Side-chain swaps in a nanobody against an allene oxide cyclase barrel-like protein

The binder covers a patch of neighboring strands and loops where acidic side chains lie beside hydrophobic ones. This surface belongs to the target, an allene oxide cyclase barrel-like domain-containing protein from candidate phyla bacteria.

Target sequence: MREVVFALEFRGAAGPVPGSPSERQARSTAPSQTLSPVLGGDGVRARVEPVEGERAVLQSRVERFGDGSFVEDGTIAYGSAGSVTFETLGRGWVGPAPVPGWVVGGVVWTITRGDGAFTGARGIITSNFTVGADGVVIDDHVARLYLP

Starting nanobody: QVQLQESGGGTVQPGGSLKLSCSAAPELIKGLKSMGWFRQAPGQEREFVAGINLRYGYTYYADSVKGRFTISRDNAMNAVYLQMNSVKAEDTAVYYCAAGERASFWRSPSRYEYWGQGTQVTVSS

The predicted pose of the binder on its target:
């Protein structure tokens, strides 16, 4: 198997699931991009710059347990080449951010299925996210995939 | 044929204890990643009680039972148990064992592929 490691920043939102009052559904997208830290005398400046290429689309379901923990499963389509399906390893966490009205959180996902170019994929995705006061989700992934 | 089998239901006084068991068929065990308990009182929807991740042992509890109920697993991986302590009248229900092929544990009943037939628990003074 070959290893592919990359970062992508997704943006999106979540809403209710009809007929499932304990669940939320989410949709986020990411263009082809670079995500680079720039280190200098003034500290760290992170840059997300679009590049030529296709978009990724994430669709998921989320259920919170009331103690700050949650679970999530879903799919990520990486352009037209194919997709991966994932589920939560353990539990995710979400809590108050230092910015009033915002929350931050993180979760580890394992790859359970792939299709197209991702057939037989395994791996881990970590999600590090914020939800702003306006409800917008910014979700920074680091993926480590193993492709046959 | 029954793929999940509950046992241990019965009548118990308020404040008492009861232990429920759920056995999974051996051919089913290999594919399961989560097991747990739901309950249904008359006129109510089926609600999540407790769940366990079969590989890593993470446990999940409804707020209404947290601190009173404990889910555990047989080391042979053939059964799960629900230890019910400090029971209350509102715990009266039919308790269903549920199991799924996903590792993540959800409160939604639609997430589980396998169900037992149920066992009655009645809390009465």
């Amino acid at each position: 198997m070959r290893e592919v490691v990359f970062a992508l920043e997704f943006r999106g939102a979540a809403g209710p699931v009809p007929g499932s009052p304990s669940e939320r559904q989410a949709r986020s997208t990411a263009p082809s991009q670079t995500l680079s830290p720039v280190l200098g005398g003034d500290g760290v400046r992170a840059r997300v710059e679009p590049v030529e290429g296709e978009r990724a689309v994430l669709q998921s379901r989320v259920e919170r347990f009331g103690d700050g923990s949650f679970v999530e499963d879903g799919t990520i389509a990486y352009g037209s080449a194919g997709s991966v399906t994932f589920e939560t390893l353990g539990r995710g966490w979400v809590g108050p951010a230092p910015v009033p009205g915002w929350v931050v959180g993180g979760v580890v996902w394992t790859i359970t299925r792939g299709d197209g170019a991702f057939t037989g994929a395994r791996g881990i995705i970590t999600s590090n996210f914020t939800v702003g006061a306006d409800g917008v989700v910014i979700d920074d992934h680091v993926a480590r995939l193993y492709l046959p | 044929q029954v793929q999940l089998q509950e046992s241990g239901g019965g009548t118990v006084q308020p404040g008492g204890s009861l232990k429920l068991s759920c056995s999974a068929a051996p051919e089913l065990i290999k594919g399961l990643k989560s097991m747990g308990w739901f309950r249904q009182a008359p006129g109510q929807e089926r609600e999540f009680v407790a769940g366990i991740n079969l590989r890593y042992g993470y446990t999940y509890y409804a707020d209404s039972v947290k601190g009173r109920f404990t889910i555990s697993r047989d080391n042979a991986m053939n059964a799960v148990y629900l230890q019910m302590n400090s029971v209350k009248a509102e715990d009266t229900a039919v308790y269903y064992c549920a199991a799924g092929e996903r590792a993540s544990f959800w409160r939604s009943p639609s997430r589980y592929e396998y169900w037992g037939q149920g066992t009655q628990v009645t809390v009465s003074s």

Numbering is sequential along each chain, not by an antibody scheme. The nanobody's CDR3 loop lies across target E23, E63, V71, D73 and E87, while CDR2 reaches target L89, G90 and R91. All structures and binding effects here come from a model's assessment of the interface, not from measurement. Each trial swaps binder residues in the reference, the best design so far.

Trial 1. What does S104->A in CDR3 do? Prediction: the effect is neutral. Serine hydrogen-bonds to the backbone of target T88 and rests against target V71. Alanine keeps only the V71 contact, so the hydroxyl seems dispensable here. The reference is unchanged.

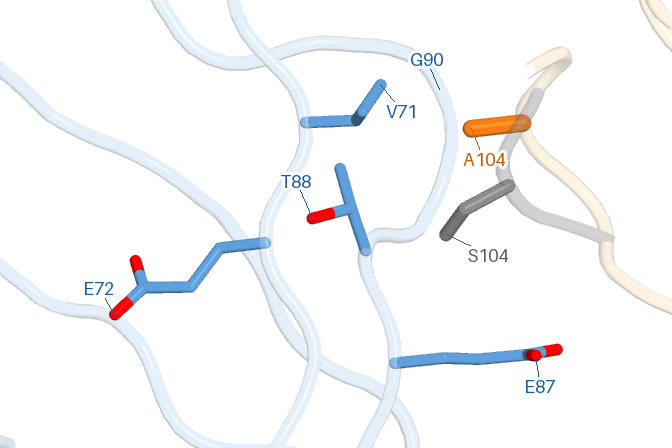
S104->A beside target V71, E87 and T88, with the old side chain gray, the new one orange and target residues blue. The close-ups each come from a single predicted structure, whose polar contacts are dashed; the text follows the consensus of the predictions, so the two can differ.

Trial 2. How does S108->Q/R111->K in CDR3 fare? Prediction: it underperforms in silico and is dropped. Binder S108 hydrogen-bonds to target E23, and binder R111 forms salt bridges with target E23 and D73. Lysine keeps the charge but may span two carboxylates less well than arginine. The variant has no reliable pose, however, and either swap could be responsible.

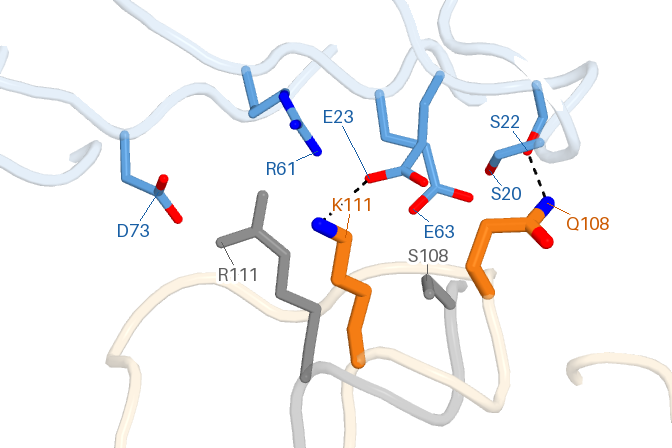
S108->Q/R111->K near target E23, R61, E63 and D73.

Trial 3. What follows from F105->M in CDR3? Prediction: the design is superior by the score and becomes the reference. Both side chains only graze target F65 and V71, but binder S108 and R111 now pack against target E23. Flexible methionine may let the loop settle differently, though its own contacts do not explain the gain.

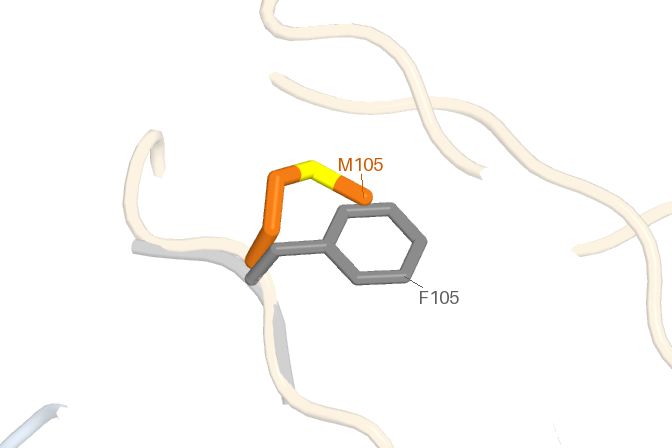
F105->M, with no target residue near enough to be drawn.

Trial 4. How does N53->R/A103->I/S110->Y, spanning CDR2 and CDR3, compare? Prediction: it is strongly disfavored by the calculation and discarded. In the reference, binder N53 has no lasting contact, A103 bonds through its backbone to target E87, and S110 hydrogen-bonds to target E23. All three replacements are bulkier, but with no dependable pose, none can be singled out.

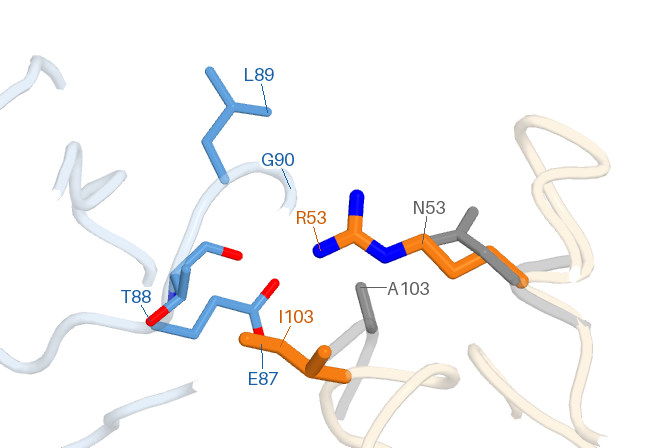
A103->I and N53->R laid onto the earlier pose, near target E87, T88, L89 and G90.

Trial 5. What about Y60->S in CDR2 with R107->P/R111->S in CDR3? Prediction: the effect is strongly negative, the pose is uncertain, and the reference stays. Proline lacks the amide hydrogen for a backbone bond, which may break binder R107's link to target E63. The small serines cannot reproduce binder R111's salt bridges or Y60's packing on target R91. Any of these could contribute.

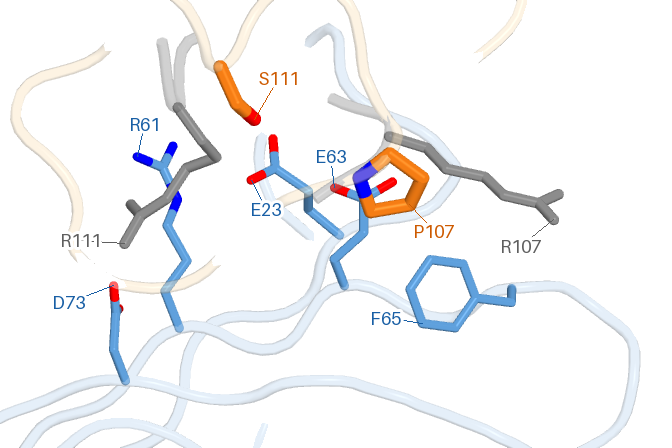
R107->P/R111->S near target E23, E63, F65 and D73.

Trial 6. How does Y60->L/S104->T, in CDR2 and CDR3, perform? Prediction: it is level with the reference and is not adopted. Leucine keeps the packing on target R91 and adds target F65. Threonine retains the bond to target T88 and rests on target V71. Meanwhile, binder R111 stops packing on target E23 and R61, so gains and losses may cancel.

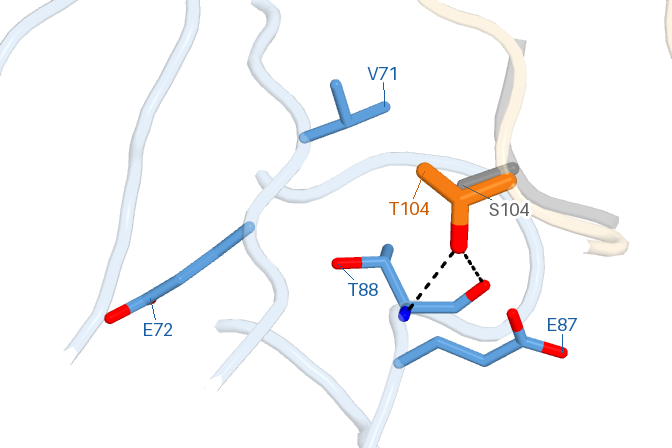
S104->T beside target V71, E72, E87 and T88.

Trial 7. What does S108->Q do alone? Prediction: it is inferior by the score and is set aside. Serine bonds to target E23 and, through its backbone, to target E63, while the glutamine variant cannot be placed reliably. Glutamine apparently fits this acidic spot poorly, which could account for trial 2 without implicating R111->K.

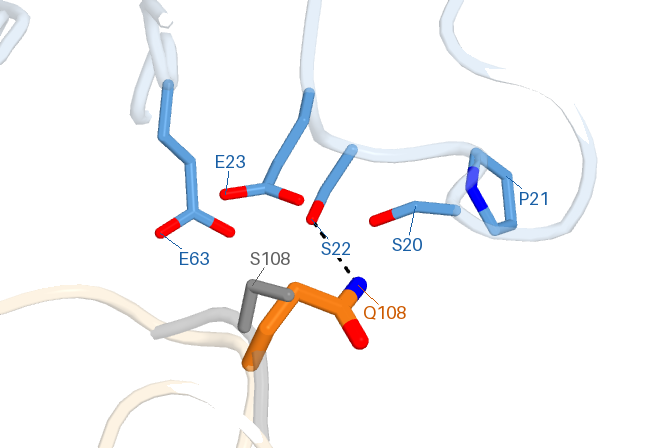
S108->Q near target S22, E23 and E63.

Trial 8. What is the effect of R102->H/S108->K/S110->Y in CDR3? Prediction: it outperforms the reference in silico and replaces it. Histidine gives up the salt bridge to target D73 and only brushes target E87. Lysine hydrogen-bonds to target S22 and lies against target E23 and E63, where a positive charge should suit better than neutral glutamine. Tyrosine keeps serine's bond to target E23, packs against it and adds a bond to target R61. The credit belongs to the set.

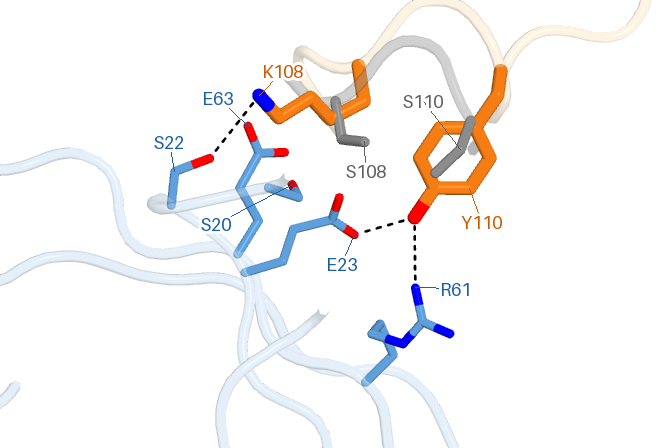
S108->K/S110->Y near target S22, E23, R61 and E63.

Trial 9. How does K33->Y/Y56->G, in CDR1 and CDR2, fare? Prediction: it underperforms by a wide margin and is dropped. Binder K33 grazes target E87 and binder Y56 packs on target L89, but neither replacement holds a contact. Lost hydrophobic cover, lost charge near an acid, or a loop loosened by glycine could each be the cause.

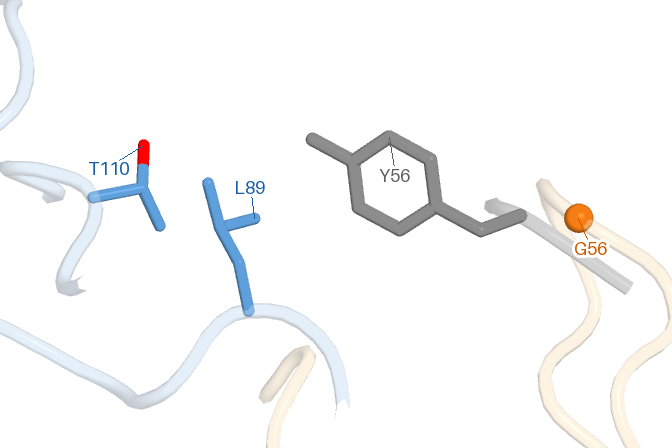
Y56->G near target L89 and T110.

Trial 10. What comes of S34->N/A103->F, in CDR1 and CDR3? Prediction: the effect is positive, and this becomes the reference. Phenylalanine keeps the backbone bond to target E87 and spreads its ring over target E87, T88, L89 and T110. Binder S104 also gains a backbone bond to target E87. Binder position 34 has no stable contact either way, so the ring is the more visible explanation, although it is not tested alone.

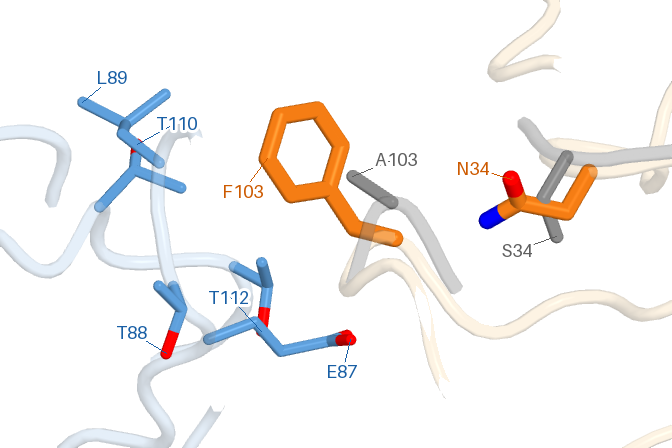
A103->F and S34->N, with target E87, T88, L89 and T110.

Trial 11. How does L32->V/N53->R/F103->I, touching all three CDRs, compare? Prediction: it is far inferior by the score and is discarded. Binder L32 and N53 have no regular target contacts, whereas F103 covers the patch around target L89. Isoleucine branches close to the backbone and might disturb the bond to target E87, but no trustworthy pose confirms this.

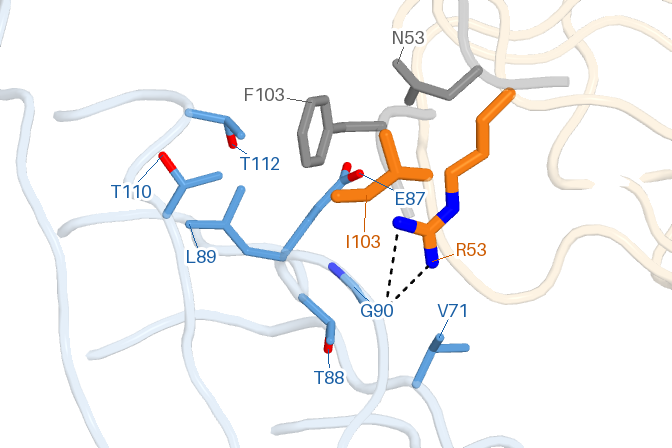
F103->I and N53->R, with target E87, T88, L89 and T110.

Trial 12. And N53->R/F103->I/E113->D, in CDR2 and CDR3? Prediction: the calculation again strongly disfavors the variant, and the reference holds. The pose is unresolved. Binder E113 has no lasting target contact and aspartate preserves its charge, so suspicion falls on the two swaps shared with trials 4 and 11, which put arginine at 53 and isoleucine at 103.

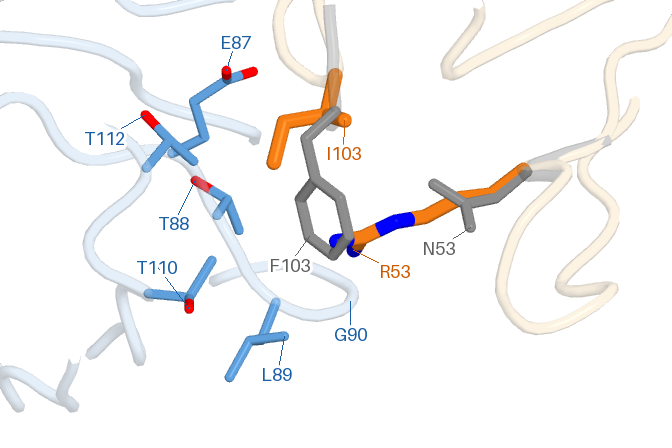
F103->I and N53->R laid onto the earlier pose, near target E87, L89 and T110.

Trial 13. What does N53->R/L54->W in CDR2 do with G100->S in CDR3? Prediction: the effect is sharply negative, and nothing is kept. None of the original residues holds a target contact, so lost contacts do not explain it, and the new pose is unreliable. Larger side chains may distort the loops. Arginine at 53 recurs here with binder F103 intact.

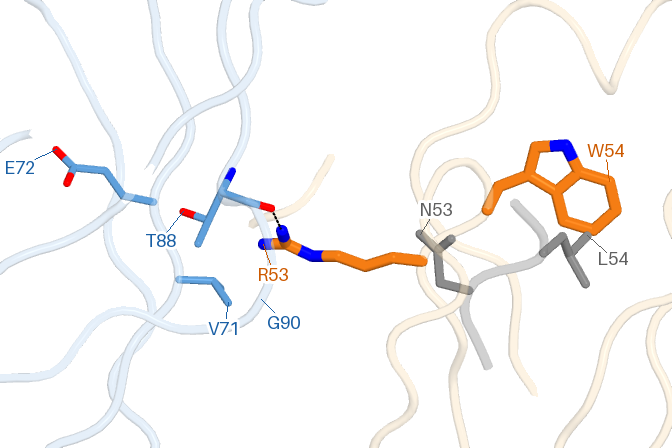
N53->R/L54->W near target V71, E72, T88 and G90.

Trial 14. How does F103->R/W106->F/Y110->S in CDR3 perform? Prediction: it badly underperforms in silico, with no convincing pose, and is dropped. Binder W106 packs across target R61, V62, E63 and V71 and hydrogen-bonds to target D73. Phenylalanine is smaller and lacks that donor. The rings at binder 103 and 110 also go, so the loss cannot be apportioned.

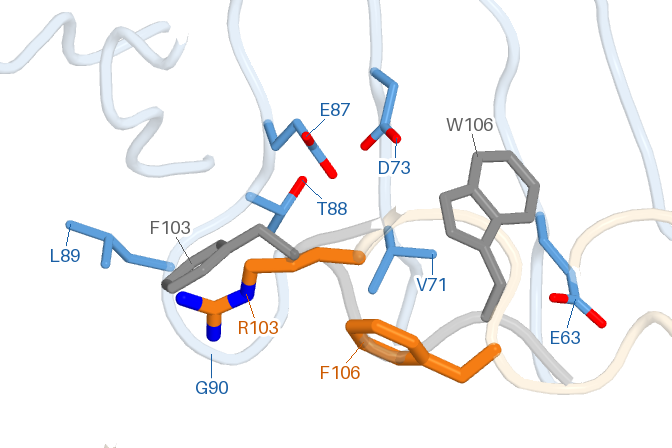
F103->R/W106->F laid onto the earlier pose, near target V71, D73, E87 and L89.

Trial 15. What about Y56->K in CDR2 with H102->W/F103->I in CDR3? Prediction: it is heavily disfavored by the calculation, and the reference stays. Binder Y56 and H102 only skim target L89 and E87, respectively, while F103 packs closely. The variant has no settled pose. Isoleucine at 103 accompanies a large loss even without N53->R, though tryptophan could also crowd the loop.

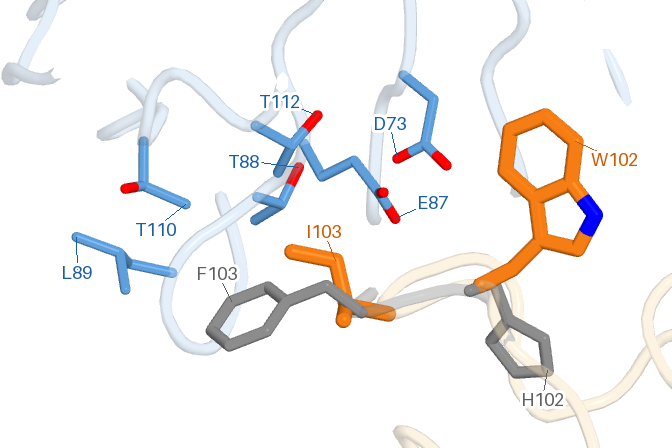
H102->W/F103->I laid onto the earlier pose, near target D73, E87, L89 and T110.

Trial 16. What follows from G100->N/F103->A in CDR3? Prediction: it ties by the score and is not adopted. Alanine keeps its hold on target E87 but loses target T88, L89 and T110, while binder position 100 stays out of contact. Binder H102 now bonds to target E87 and binder Y60 packs on target R91, perhaps compensating. The ring at 103 therefore does not seem essential.

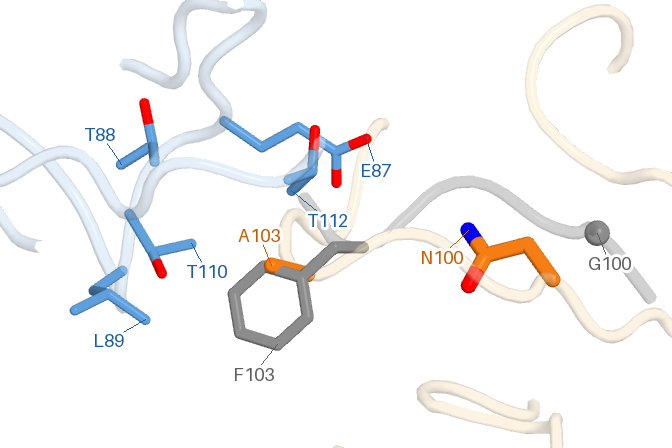
F103->A and G100->N, with target E87, T88, L89 and T110.

Trial 17. How does N53->R/E101->K, in CDR2 and CDR3, compare? Prediction: it is markedly inferior by the score and is discarded. Neither original residue contacts the target consistently, and the variant's pose is uncertain. Both swaps add positive charge, so charge alone evidently is not enough on this acidic surface. Every variant with N53->R loses heavily, though it is never tested alone.

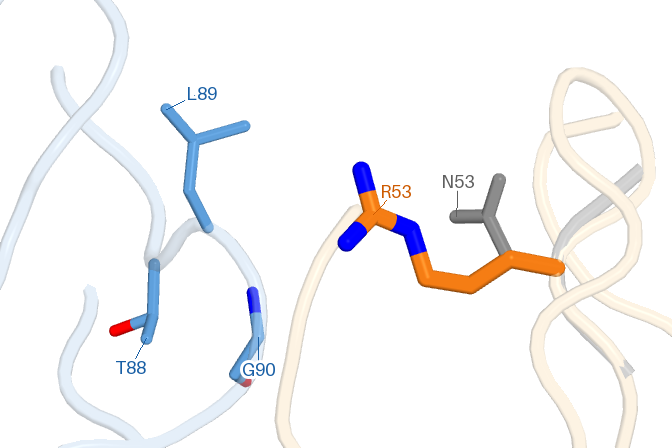
N53->R laid onto the earlier pose, near target T88, L89 and G90.

The best design is the reference from trial 10, carrying S34->N/R102->H/A103->F/F105->M/S108->K/S110->Y. It far outperforms the start in silico, although its predicted interface is only moderately confident.

Final nanobody: QVQLQESGGGTVQPGGSLKLSCSAAPELIKGLKNMGWFRQAPGQEREFVAGINLRYGYTYYADSVKGRFTISRDNAMNAVYLQMNSVKAEDTAVYYCAAGEHFSMWRKPYRYEYWGQGTQVTVSS

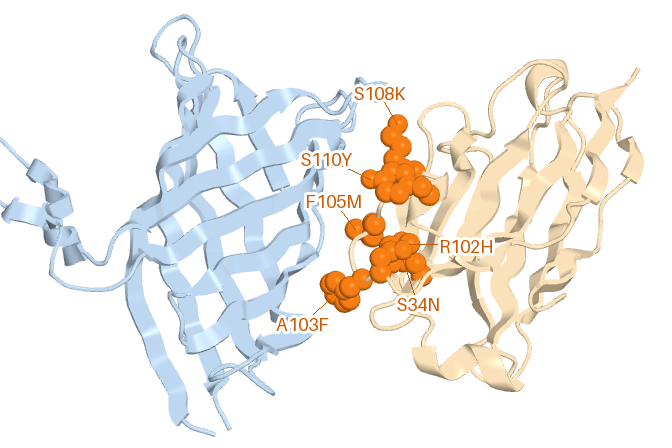
The final complex, with the target pale blue, the binder pale orange and side chains that differ from the start as orange spheres.

The predictions favor an interface carried by CDR3. At its center, binder W106 lies across target R61, V62, E63 and V71 and bonds to target D73. On one side, they favor positive charge placed against particular acids, with binder K108 by target E23 and E63 and binder R111 on target D73. Binder Y110 bridges target E23 and R61. On the other side, backbone bonds from binder 103 and 104 hold target E87. Position 103 accepts phenylalanine or alanine, 104 tolerates small side chains, and 105 prefers methionine to phenylalanine.

The calculations disfavor glutamine at binder 108 and, less certainly because they come only in combinations, arginine at 53 and isoleucine at 103. They also counsel against combinations that replace W106, strip Y56 to glycine, or put proline at 107, whose backbone bonds to target E63.